An antibody Fv against a fungal cupredoxin

A tyrosine sits on a helix of our target, with an aspartate one turn before it and an arginine next door, so a binder meets an aromatic ring flanked by opposite charges. The target is a cupredoxin from the Polyporaceae, and our binder is an antibody Fv. Every structure here comes from a model, and every effect on binding is a prediction from evaluating those structures, with nothing measured.

Here is the target: MLGMRVAAAFSTLASAAVAIAQSNTIINVGEISGEPTFWFDPPHVKVTEVNSTVTFVFRKPGNHTVAQSSYAKPCEPLDGGFNSGFFFVDSSSGTGTWNLTITDVNTPIWFYCAQQISEVHCELGMVGVINPPATGDAFDQFVYRANAATTVVYPSTALTGIGAFATAAVGPQ

And here is our starting Fv: VH: QVQLQETGGGLVQPGASMKLSCKASGFSLSNVFIYWVRQRPGQGLEWVAWIYYYPGSKDYNDKVKGRATITRDTSSNTAYLQMSSLTSEDTAVYYCARVHRSPRYWGQGTTVTVSS VL: DIVLTQTPLTLPVSPGQRATISCRASQSLYEDGDNYLQWYQQKPGQPPKLLVYWADKLESGVPARFSGSGSGTDFTLTIHPVEPEDFATYFCQQAFTIHVTFGGGTKLEIK

Modelled complex:
């Protein structure tokens, strides 16, 4: 006869701390569900562990950047913010990648594409966020502000930003 | 030229449904915010709903939530507002507006009158 | 929601004079160098027409006699000199949030 329940002993052992491993998250640049467009896919992601990476993949035809902005000014570079540089994809260039290491997982990291030669990508909503605020439709509000922007600023290339850094500019995979 | 044109208004009975259309020309609905804004007789302007490109990205004023549906059809470049369970409080001119810095481009409006 | 309170409700003025319309927001509309407050003109039977965006930026094609000013919670639309075609209703509108709201309006009337 088994009168003792395993749940009590398991409950005590379940309180032990579990180490959570670093992760790598993919964001596709200039596509949604495999179709070329002026968008990041997914446009928002969650990263919980410091030194986890976000890899931006440039594989559909187009010319795009990943540049850090503030929430208030989605189409302007954040002072001290990162910028991947532009990566042009055509039939000959192949896939580009840009790897961003996340050092602050507690503060949202907002970004945009600065391309404006044929279309103004940021004003069309080509923006994203790492670790959006949990409530209040913050990402929708950010897209609204991008759609409402009057100025899109071309940033210079910068590998170190606020809450994240890269060790190289965007380049061929 | 950027233009918006609303249709589908008219006289409706209390409790009925309506479907309003907003045809866009001179730009694509694919990447922009579209608002439906209404103006009740003798009153100011009130947002009703908004929609933009990213799937599922839409919202409604609390006054219409649960009985309103905003959609768009990119192939016809048209946005829609459906509302059910209409009351006299829904009597208004309904405008669609495209955001560019602010709601800048407005249609001429379509009037909905809910009357027994 | 952000409440916008316009004063006065009705403003009688003679052509050639200065008209001043106030809008007060229930919270600051300022962030990072910009104030997210617009002014619209509306004539009977017509949609709203944008005059001023982001507190003080004049929309293209709007006459220079229109100007906006203010910051934070207190904003002003000024018309000087008032022309006969300016008799209309004026609304302020905030876009600080995606849930945009409008003031109750100020009717500019011939004195």
């Amino acid at each position: 006869m088994l009168g003792m329940r395993v749940a009590a002993a398991f409950s005590t052992l379940a309180s032990a701390a579990v180490a959570i491993a670093q992760s790598n998250t993919i964001i596709n640049v200039g596509e949604i569900s495999g179709e070329p467009t002026f968008w990041f896919d997914p446009p928002h992601v969650k990263v919980t562990e410091v030194n986890s990476t976000v890899t931006f993949v440039f594989r559909k035809p187009g010319n795009h950047t990943v540049a850090q902005s503030s929430y208030a000014k989605p189409c302007e570079p954040l002072d001290g913010g990162f910028n991947s540089g532009f990566f042009f994809v055509d039939s000959s260039s192949g896939t580009g990648t840009w790897n961003l290491t996340i050092t602050d997982v507690n503060t949202p990291i907002w970004f945009y594409c600065a391309q404006q030669i044929s279309e103004v990508h940021c004003e069309l909503g080509m923006v994203g966020v790492i670790n959006p605020p949990a409530t209040g439709d913050a990402f929708d509000q950010f897209v609204y502000r991008a759609n409402a922007a009057t100025t899109v600023v071309y940033p210079s290339t910068a590998l170190t930003g606020i809450g994240a850094f890269a060790t190289a500019a965007v380049g061929p995979q | 030229q950027v233009q918006l044109q609303e249709t589908g208004g008219g006289l409706v009975q209390p409790g009925a449904s309506m479907k309003l259309s907003c045809k866009a020309s001179g730009f694509s609905l694919s990447n922009v915010f579209i608002y439906w804004v209404r103006q009740r007789p003798g009153q100011g302007l009130e947002w009703v709903a908004w929609i933009y490109y990213y799937p599922g990205s839409k919202d409604y004023n609390d006054k219409v939530k649960g009985r309103a549906t905003i959609t768009r059809d990119t192939s016809s470049n048209t946005a829609y507002l459906q509302m059910s369970s209409l009351t006299s409080e829904d009597t208004a001119v309904y405008y669609c507006a495209r955001v560019h810095r602010s709601p800048r481009y407005w249609g001429q409006g379509t009037t909905v009158t809910v009357s027994s | 929601d952000i409440v916008l309170t316009q004063t006065p409700l009705t403003l009688p003025v003679s052509p050639g004079q200065r008209a001043t319309i106030s809008c007060r927001a229930s919270q600051s509309l300022y962030e990072d160098g910009d104030n997210y407050l617009q002014w619209y003109q509306q004539k009977p039977g017509q949609p709203p027409k944008l005059l001023v965006y982001w507190a003080d930026k004049l929309e293209s094609g709007v006459p220079a006699r229109f100007s906006g000013s203010g910051s934070g919670t207190d904003f002003t639309l000024t018309i000087h000199p008032v022309e006969p075609e300016d008799f209309a209703t004026y609304f302020c509108q905030q876009a600080f949030t995606i849930h945009v709201t409008f003031g109750g309006g100020t009717k500019l009337e011939i004195k």

Numbering runs sequentially along each chain, without an antibody scheme. Binder residues carry VH or VL, and all others belong to the target. Our tyrosine is Tyr144, and both antibody chains reach it. Each mutant is compared with the parent, the best design so far.

We begin with VH p.Phe33Gly, VH p.Tyr54Lys and VL p.Tyr53Leu. The VH phenylalanine, in CDR-H1, rests on Val143, Tyr144 and Asn147, the VH tyrosine on Pro43, and the VL tyrosine on Thr150. Predicted affinity falls sharply relative to the parent. No reliable pose emerges. Removing these rings probably strips away too much packing, though we cannot single one out.

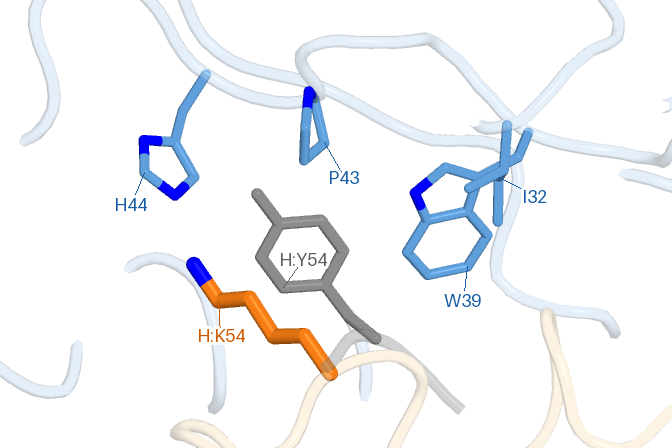
VH p.Tyr54Lys beside Ile32, Trp39, Pro43 and His44, with the old side chain gray, the new one orange and target residues blue. In every panel, a dashed line is a polar contact in that particular model; only those that persist from model to model count as bonds in the text.

Next is VH p.Val99Leu, in CDR-H3, where the valine touches Tyr144. It is worth a look, because it greatly improves predicted binding, and it becomes the parent. Curiously, the leucine has no steady target contact. Instead, VH His100 gains a hydrogen bond to the Tyr144 backbone, VH Ser57 gains one to Asp140, and VH Tyr52 leaves Asp140 for the Leu124 backbone. The larger side chain may act indirectly, reseating the loops.

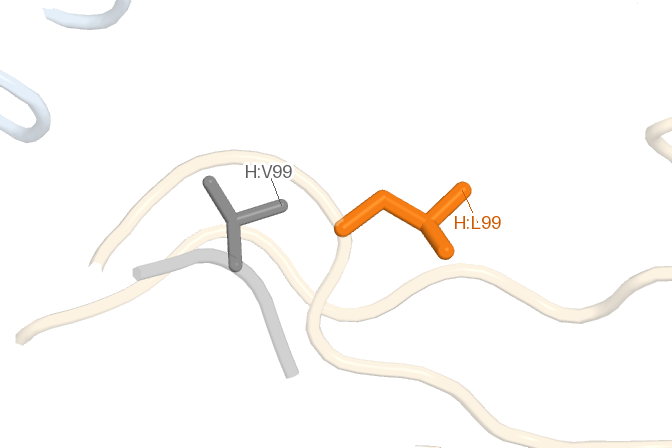
VH p.Val99Leu, with the old binder laid onto the new pose and no target residue near enough to draw.

Now take VH p.Arg101Gln, VL p.Ala95Met and VL p.Ile98Pro. The arginine contacts Asn147 and the Glu123 backbone. In CDR-L3, the alanine's backbone bonds to Tyr144, while the isoleucine lies against Asp140 and Tyr144 and bonds through its backbone to Gln141. Computed against the parent, the outcome is strongly negative. The glutamine keeps the arginine's contacts, but proline, lacking an amide hydrogen, loses the Gln141 bond. Methionine presses on Tyr144, which loses a bond to VH His100, so crowding is one possibility.

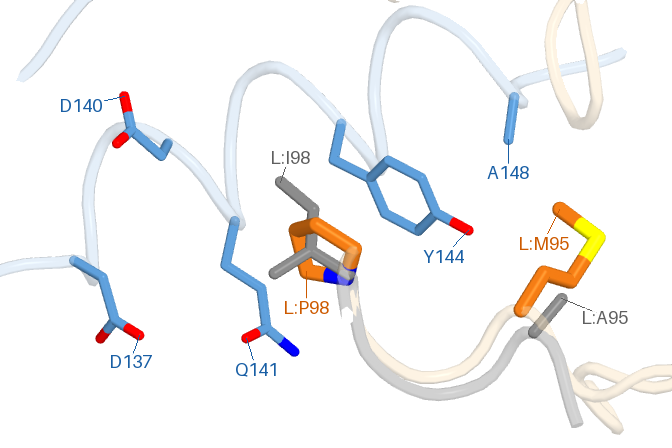
VL p.Ile98Pro and VL p.Ala95Met with Asp137, Asp140, Gln141, Tyr144 and Ala148.

Consider VH p.Asn31Phe, VH p.Tyr52Val and VL p.Ile98Tyr. The asparagine touches Leu124 and Asn147, the CDR-H2 tyrosine touches Leu124 and Val143, and the isoleucine sits as before. Honestly, this mutant looks like a step backward in the predictions. The new rings reach further, VH Phe31 to Phe38 and Trp39 and VL Tyr98 to Asp137, but the valine only grazes Val143. Losing the ring at VH 52 may outweigh those additions.

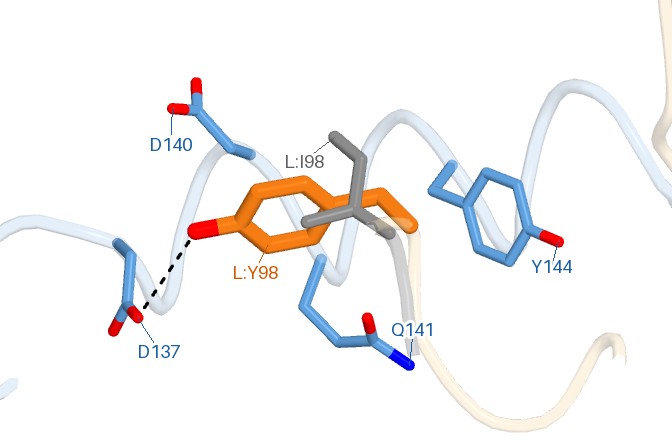
VL p.Ile98Tyr with Asp137, Asp140, Gln141 and Tyr144.

We turn to VH p.Tyr54Lys, VH p.His100Arg and VL p.Ile98Pro. The tyrosine now covers Ile32, Trp39 and Pro43, the histidine bonds to Tyr144 and touches Ala148, and the isoleucine lies along the same helix. In this variant, predicted recognition is far poorer than in the parent. The model cannot place it convincingly. Perhaps lysine suits that nonpolar patch badly, or arginine is unwelcome near Arg145.

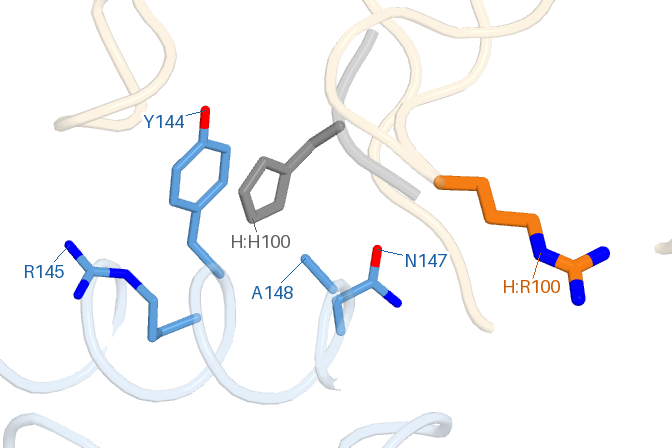
VH p.His100Arg, laid onto the earlier design's pose, with Tyr144, Arg145, Asn147 and Ala148.

VH p.Trp50Ala removes an indole that lies against Asp140 at the base of CDR-H2. Here we compute much weaker binding. There is no trustworthy pose, and this time a single substitution is responsible. That seems a lot for so modest a contact, so the tryptophan may also support the binder's loops.

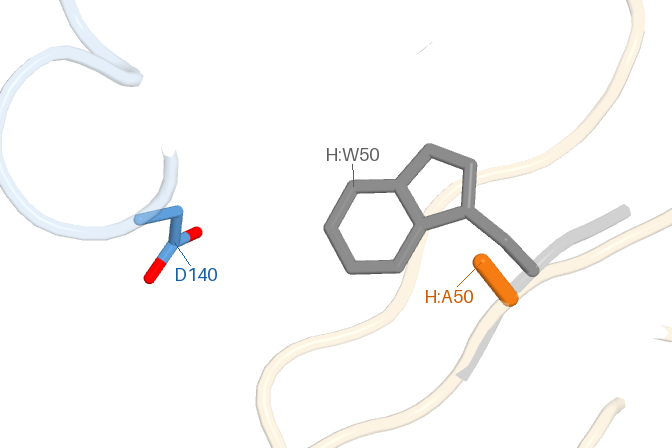
VH p.Trp50Ala with Asp140.

Then come VH p.Tyr35Asn, VH p.Tyr53Arg and VH p.Arg101Ser. These tyrosines brush Tyr144 and rest on Trp39, respectively, and the arginine reaches Glu123 and Asn147. Predicted affinity decreases from the parent's. The new arginine still meets Trp39, but the asparagine makes no steady contact and the serine misses Glu123. VH His100 also loses its bonds to Tyr144, suggesting that the shorter side chains unsettle CDR-H3.

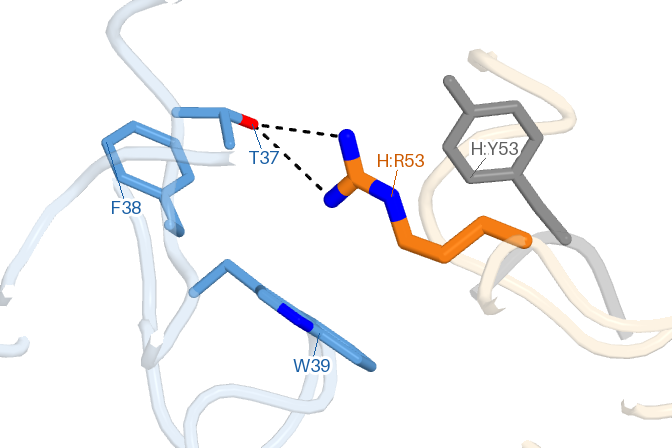
VH p.Tyr53Arg with Thr37, Phe38 and Trp39.

Now we have VH p.Pro55Leu, VH p.His100Gly and VH p.Ser102Gln. Neither proline nor serine has a steady target contact, whereas the histidine bonds to Tyr144. The combination deserves a look, because it improves predicted binding, and we carry all three forward. The leucine settles against Trp39, Phe139, Asp140 and Val143, and the glutamine bonds to the Ala148 backbone. Covering that largely hydrophobic patch plausibly offsets the histidine's lost bonds, although no substitution is isolated.

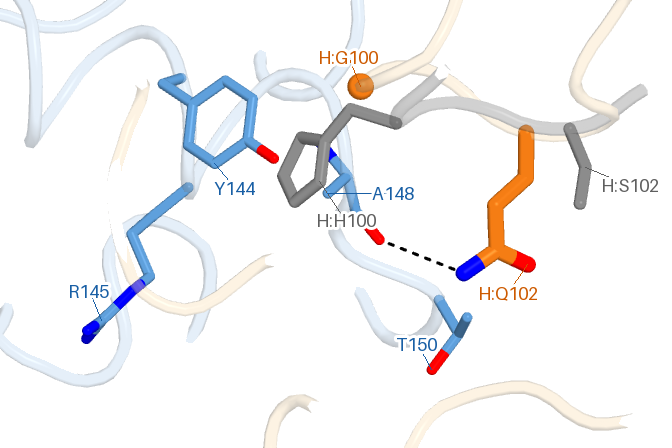
VH p.His100Gly and VH p.Ser102Gln with Tyr144, Arg145, Ala148 and Thr150.

Our next mutant combines VH p.Tyr52Phe, VH p.Arg101Glu and VL p.Ile98Pro. The tyrosine lies on Trp39 and Val143 and bonds to the Leu124 backbone, the arginine touches Asn147, and the isoleucine spans Asp140, Gln141 and Tyr144. Against the parent, the computed outcome is negative. Phenylalanine keeps the packing without the bond, and proline retains only Tyr144. Glutamate still touches Asn147, but its charge may sit poorly near Glu123.

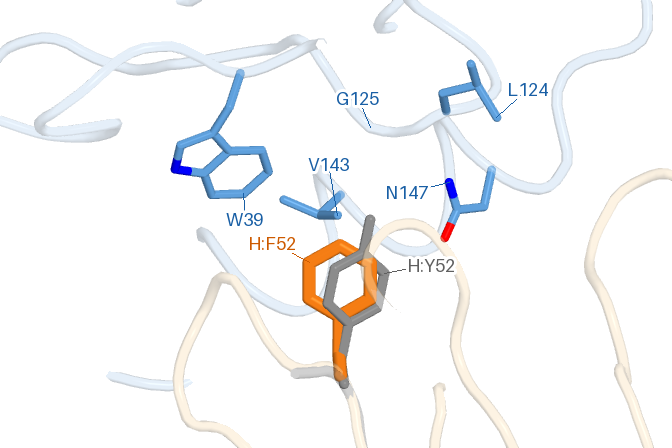
VH p.Tyr52Phe with Trp39, Leu124, Gly125, Val143 and Asn147.

Try VH p.Tyr52Phe and VL p.Ile98Pro again, from the same parent, now with VH p.Tyr54Gln, which replaces a ring lying on Ile32, Thr37 and Trp39. Honestly, this looks like a predicted improvement, and it becomes the parent. The glutamine stays on Ile32 and Trp39, VH Asn31 bonds to the Leu124 backbone, and VH Phe33 regains Asn147. Since the previous mutant shares the phenylalanine and proline, the difference lies in keeping VH Arg101, adding VH Gln54, or both.

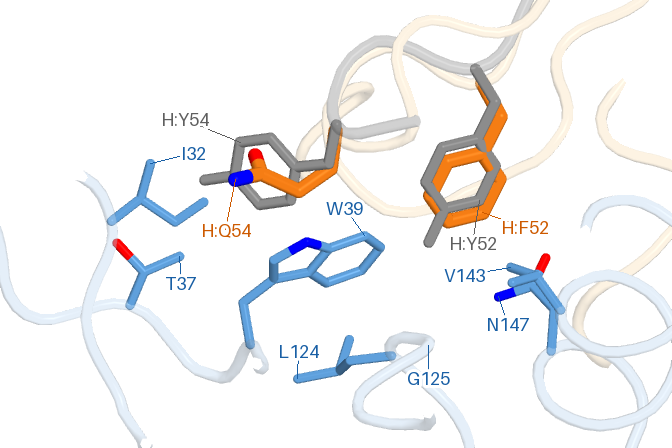
VH p.Tyr52Phe and VH p.Tyr54Gln with Ile32, Thr37, Trp39, Leu124, Gly125, Val143 and Asn147.

We move to VH p.Asn31Tyr, VH p.Arg101Gln and VL p.Glu31Asp. The asparagine and arginine both contact Leu124 and Asn147, while the CDR-L1 glutamate touches Ala72 and forms a salt bridge with Arg145. In this variant, modelled recognition is poorer than in the parent. The tyrosine spreads onto Thr37, Phe38 and Trp39, and the aspartate keeps the salt bridge. Both new VH residues, however, lose a former interaction with Leu124, which may be the cost.

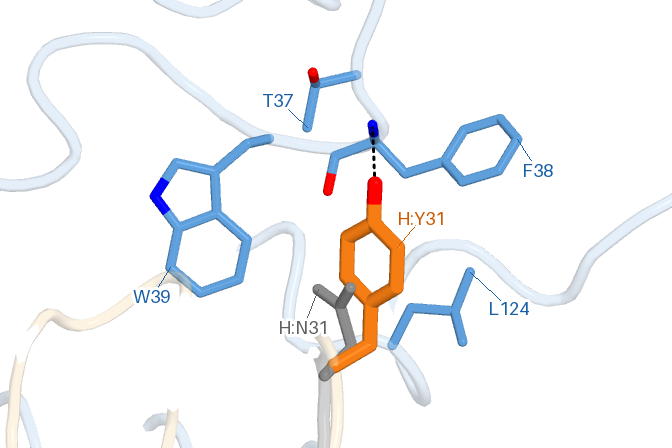
VH p.Asn31Tyr with Thr37, Phe38, Trp39 and Leu124.

Take VH p.Phe33Pro, VH p.Leu99Tyr and VL p.Asp34Ser. The phenylalanine covers Val143, Tyr144 and Asn147, the leucine grazes Tyr144, and the aspartate pairs with Lys73. The computation gives much weaker binding. We get no dependable pose to inspect. A missing ring, an oversized neighbor and a missing charge could each contribute.

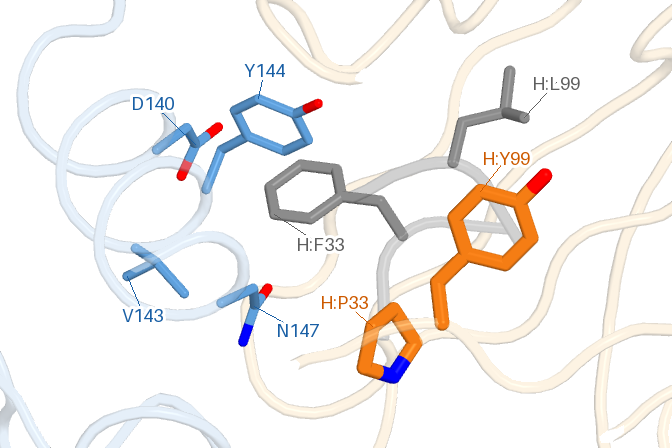
VH p.Phe33Pro and VH p.Leu99Tyr with Asp140, Val143, Tyr144 and Asn147.

VH p.Arg104Leu changes a CDR-H3 residue with no steady target contact. Predicted affinity is roughly maintained, and we keep the parent. The leucine stays clear of the target too, which probably explains the indifference despite some shuffling of contacts elsewhere.

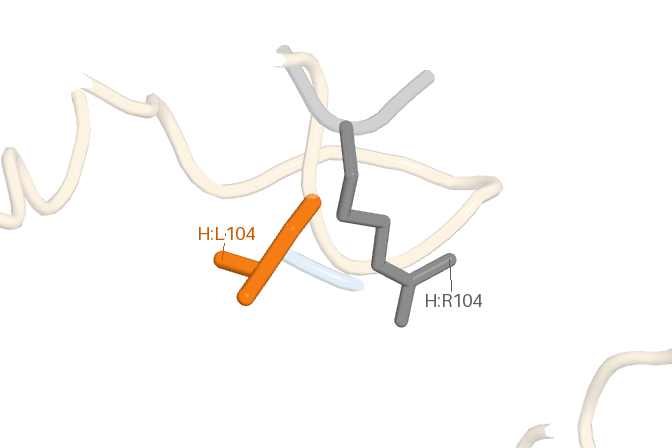
VH p.Arg104Leu, with no target residue near enough to draw.

Next come VH p.Gly100Met, VH p.Gln102Tyr and VL p.Phe96Gln. The glycine skims the helix, the glutamine bonds to the Ala148 backbone, and the phenylalanine's backbone bonds to Gln141 and Arg145. This one merits a look, because it impairs predicted binding. Methionine adds packing on Tyr144 and Ala148, but the other new residues make little or no contact. The lost hydrogen bonds probably matter more than the added bulk.

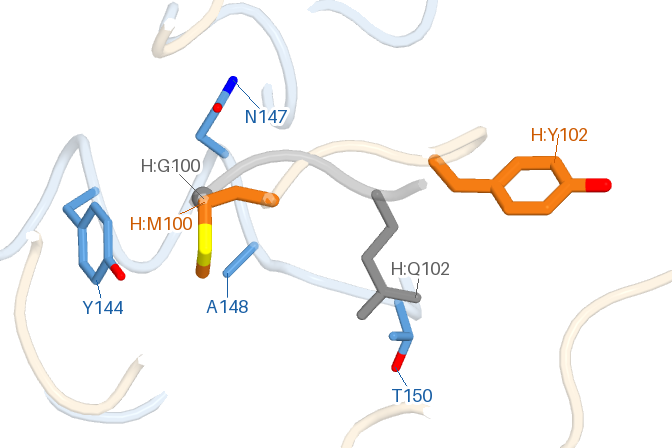
VH p.Gly100Met and VH p.Gln102Tyr with Tyr144, Asn147, Ala148 and Thr150.

Here is VL p.Ala95Met alone, replacing the alanine whose backbone bonds to Tyr144. Computed against the parent, the outcome is strongly negative. Methionine keeps that bond and packs on the tyrosine, yet VL Phe96 loses its bond to Gln141 and VH Arg101 shifts off Asn147. There seems to be too little room, which may also explain the earlier mutant carrying this methionine.

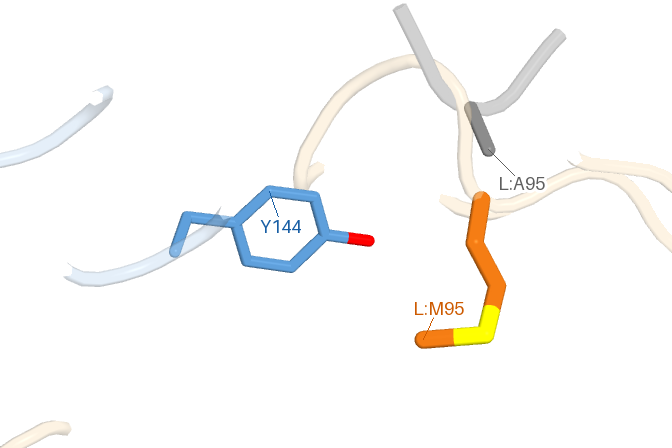
VL p.Ala95Met with Tyr144.

VH p.Ser57Lys replaces the CDR-H2 serine that hydrogen-bonds to Asp140. Honestly, the prediction looks like a step backward. Lysine does form a salt bridge with Asp140, while VH Trp50 loses touch with it. The contacts leave the reason unclear, though immobilizing and desolvating a lysine can cost more than its salt bridge returns.

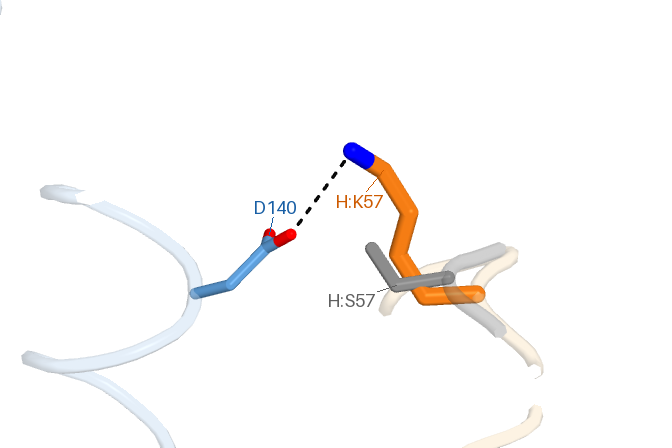
VH p.Ser57Lys with Asp140.

With VH p.Gly100Pro we return to the glycine skimming Tyr144, Asn147 and Ala148. In this variant, predicted recognition about equals that of the parent, which we retain. Proline packs against those same residues, so a compact ring apparently fits without offering a clear gain.

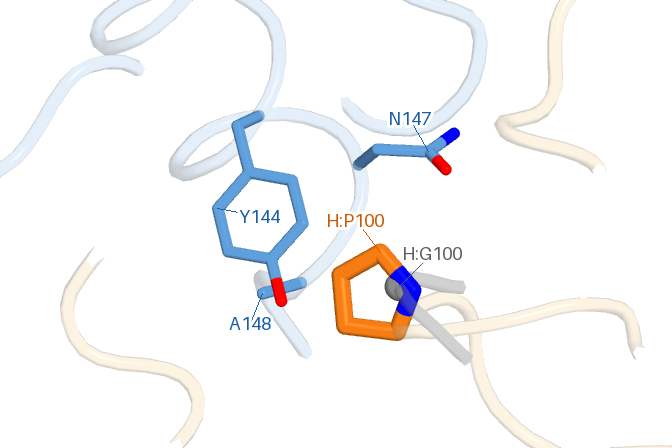
VH p.Gly100Pro with Tyr144, Asn147 and Ala148.

The best design overall therefore carries VH p.Tyr52Phe, p.Tyr54Gln, p.Pro55Leu, p.Val99Leu, p.His100Gly and p.Ser102Gln, together with VL p.Ile98Pro. It is predicted to bind far better than the start, with a confidently modelled interface.

Here is its sequence: VH: QVQLQETGGGLVQPGASMKLSCKASGFSLSNVFIYWVRQRPGQGLEWVAWIFYQLGSKDYNDKVKGRATITRDTSSNTAYLQMSSLTSEDTAVYYCARLGRQPRYWGQGTTVTVSS VL: DIVLTQTPLTLPVSPGQRATISCRASQSLYEDGDNYLQWYQQKPGQPPKLLVYWADKLESGVPARFSGSGSGTDFTLTIHPVEPEDFATYFCQQAFTPHVTFGGGTKLEIK

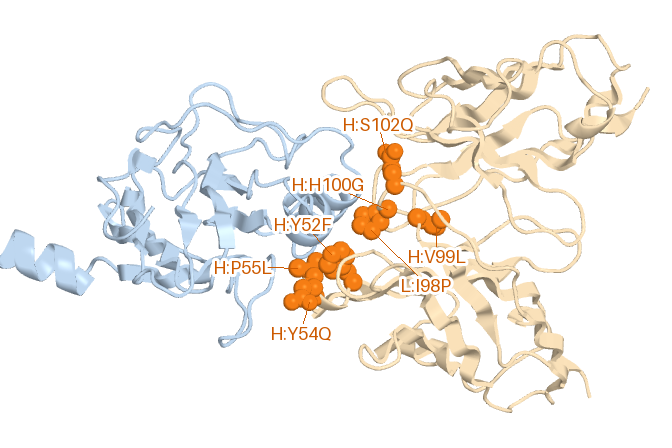
The whole final complex, with the target pale blue, the binder pale orange and side chains that differ from the start as orange spheres.

So what does this target want? The predictions favor a close fit around the Tyr144 helix, with an aromatic at VH 33, a small residue at VL 95, and glycine or proline at VH 100. Leucine at VH 99 seems to help from behind the interface, and Asp140 is best served by tryptophan at VH 50 and serine at VH 57. Beside the helix, Trp39 and Val143 take hydrophobic cover from VH Phe52 and VH Leu55, with VH Gln54 reaching Ile32.

Around that core, the favored design places VH Asn31 and VH Arg101 at Leu124 and Asn147, and VH Gln102 at the Ala148 backbone. The VL Phe96 backbone bonds to Gln141 and Arg145, and acidic VL Glu31 and VL Asp34 answer Arg145 and Lys73. Most of these preferences come from combined substitutions, so hold them loosely. The clearest predicted warnings are against alanine at VH 50, methionine at VL 95 and lysine at VH 57, and those last two show that an added contact can still leave a design worse off.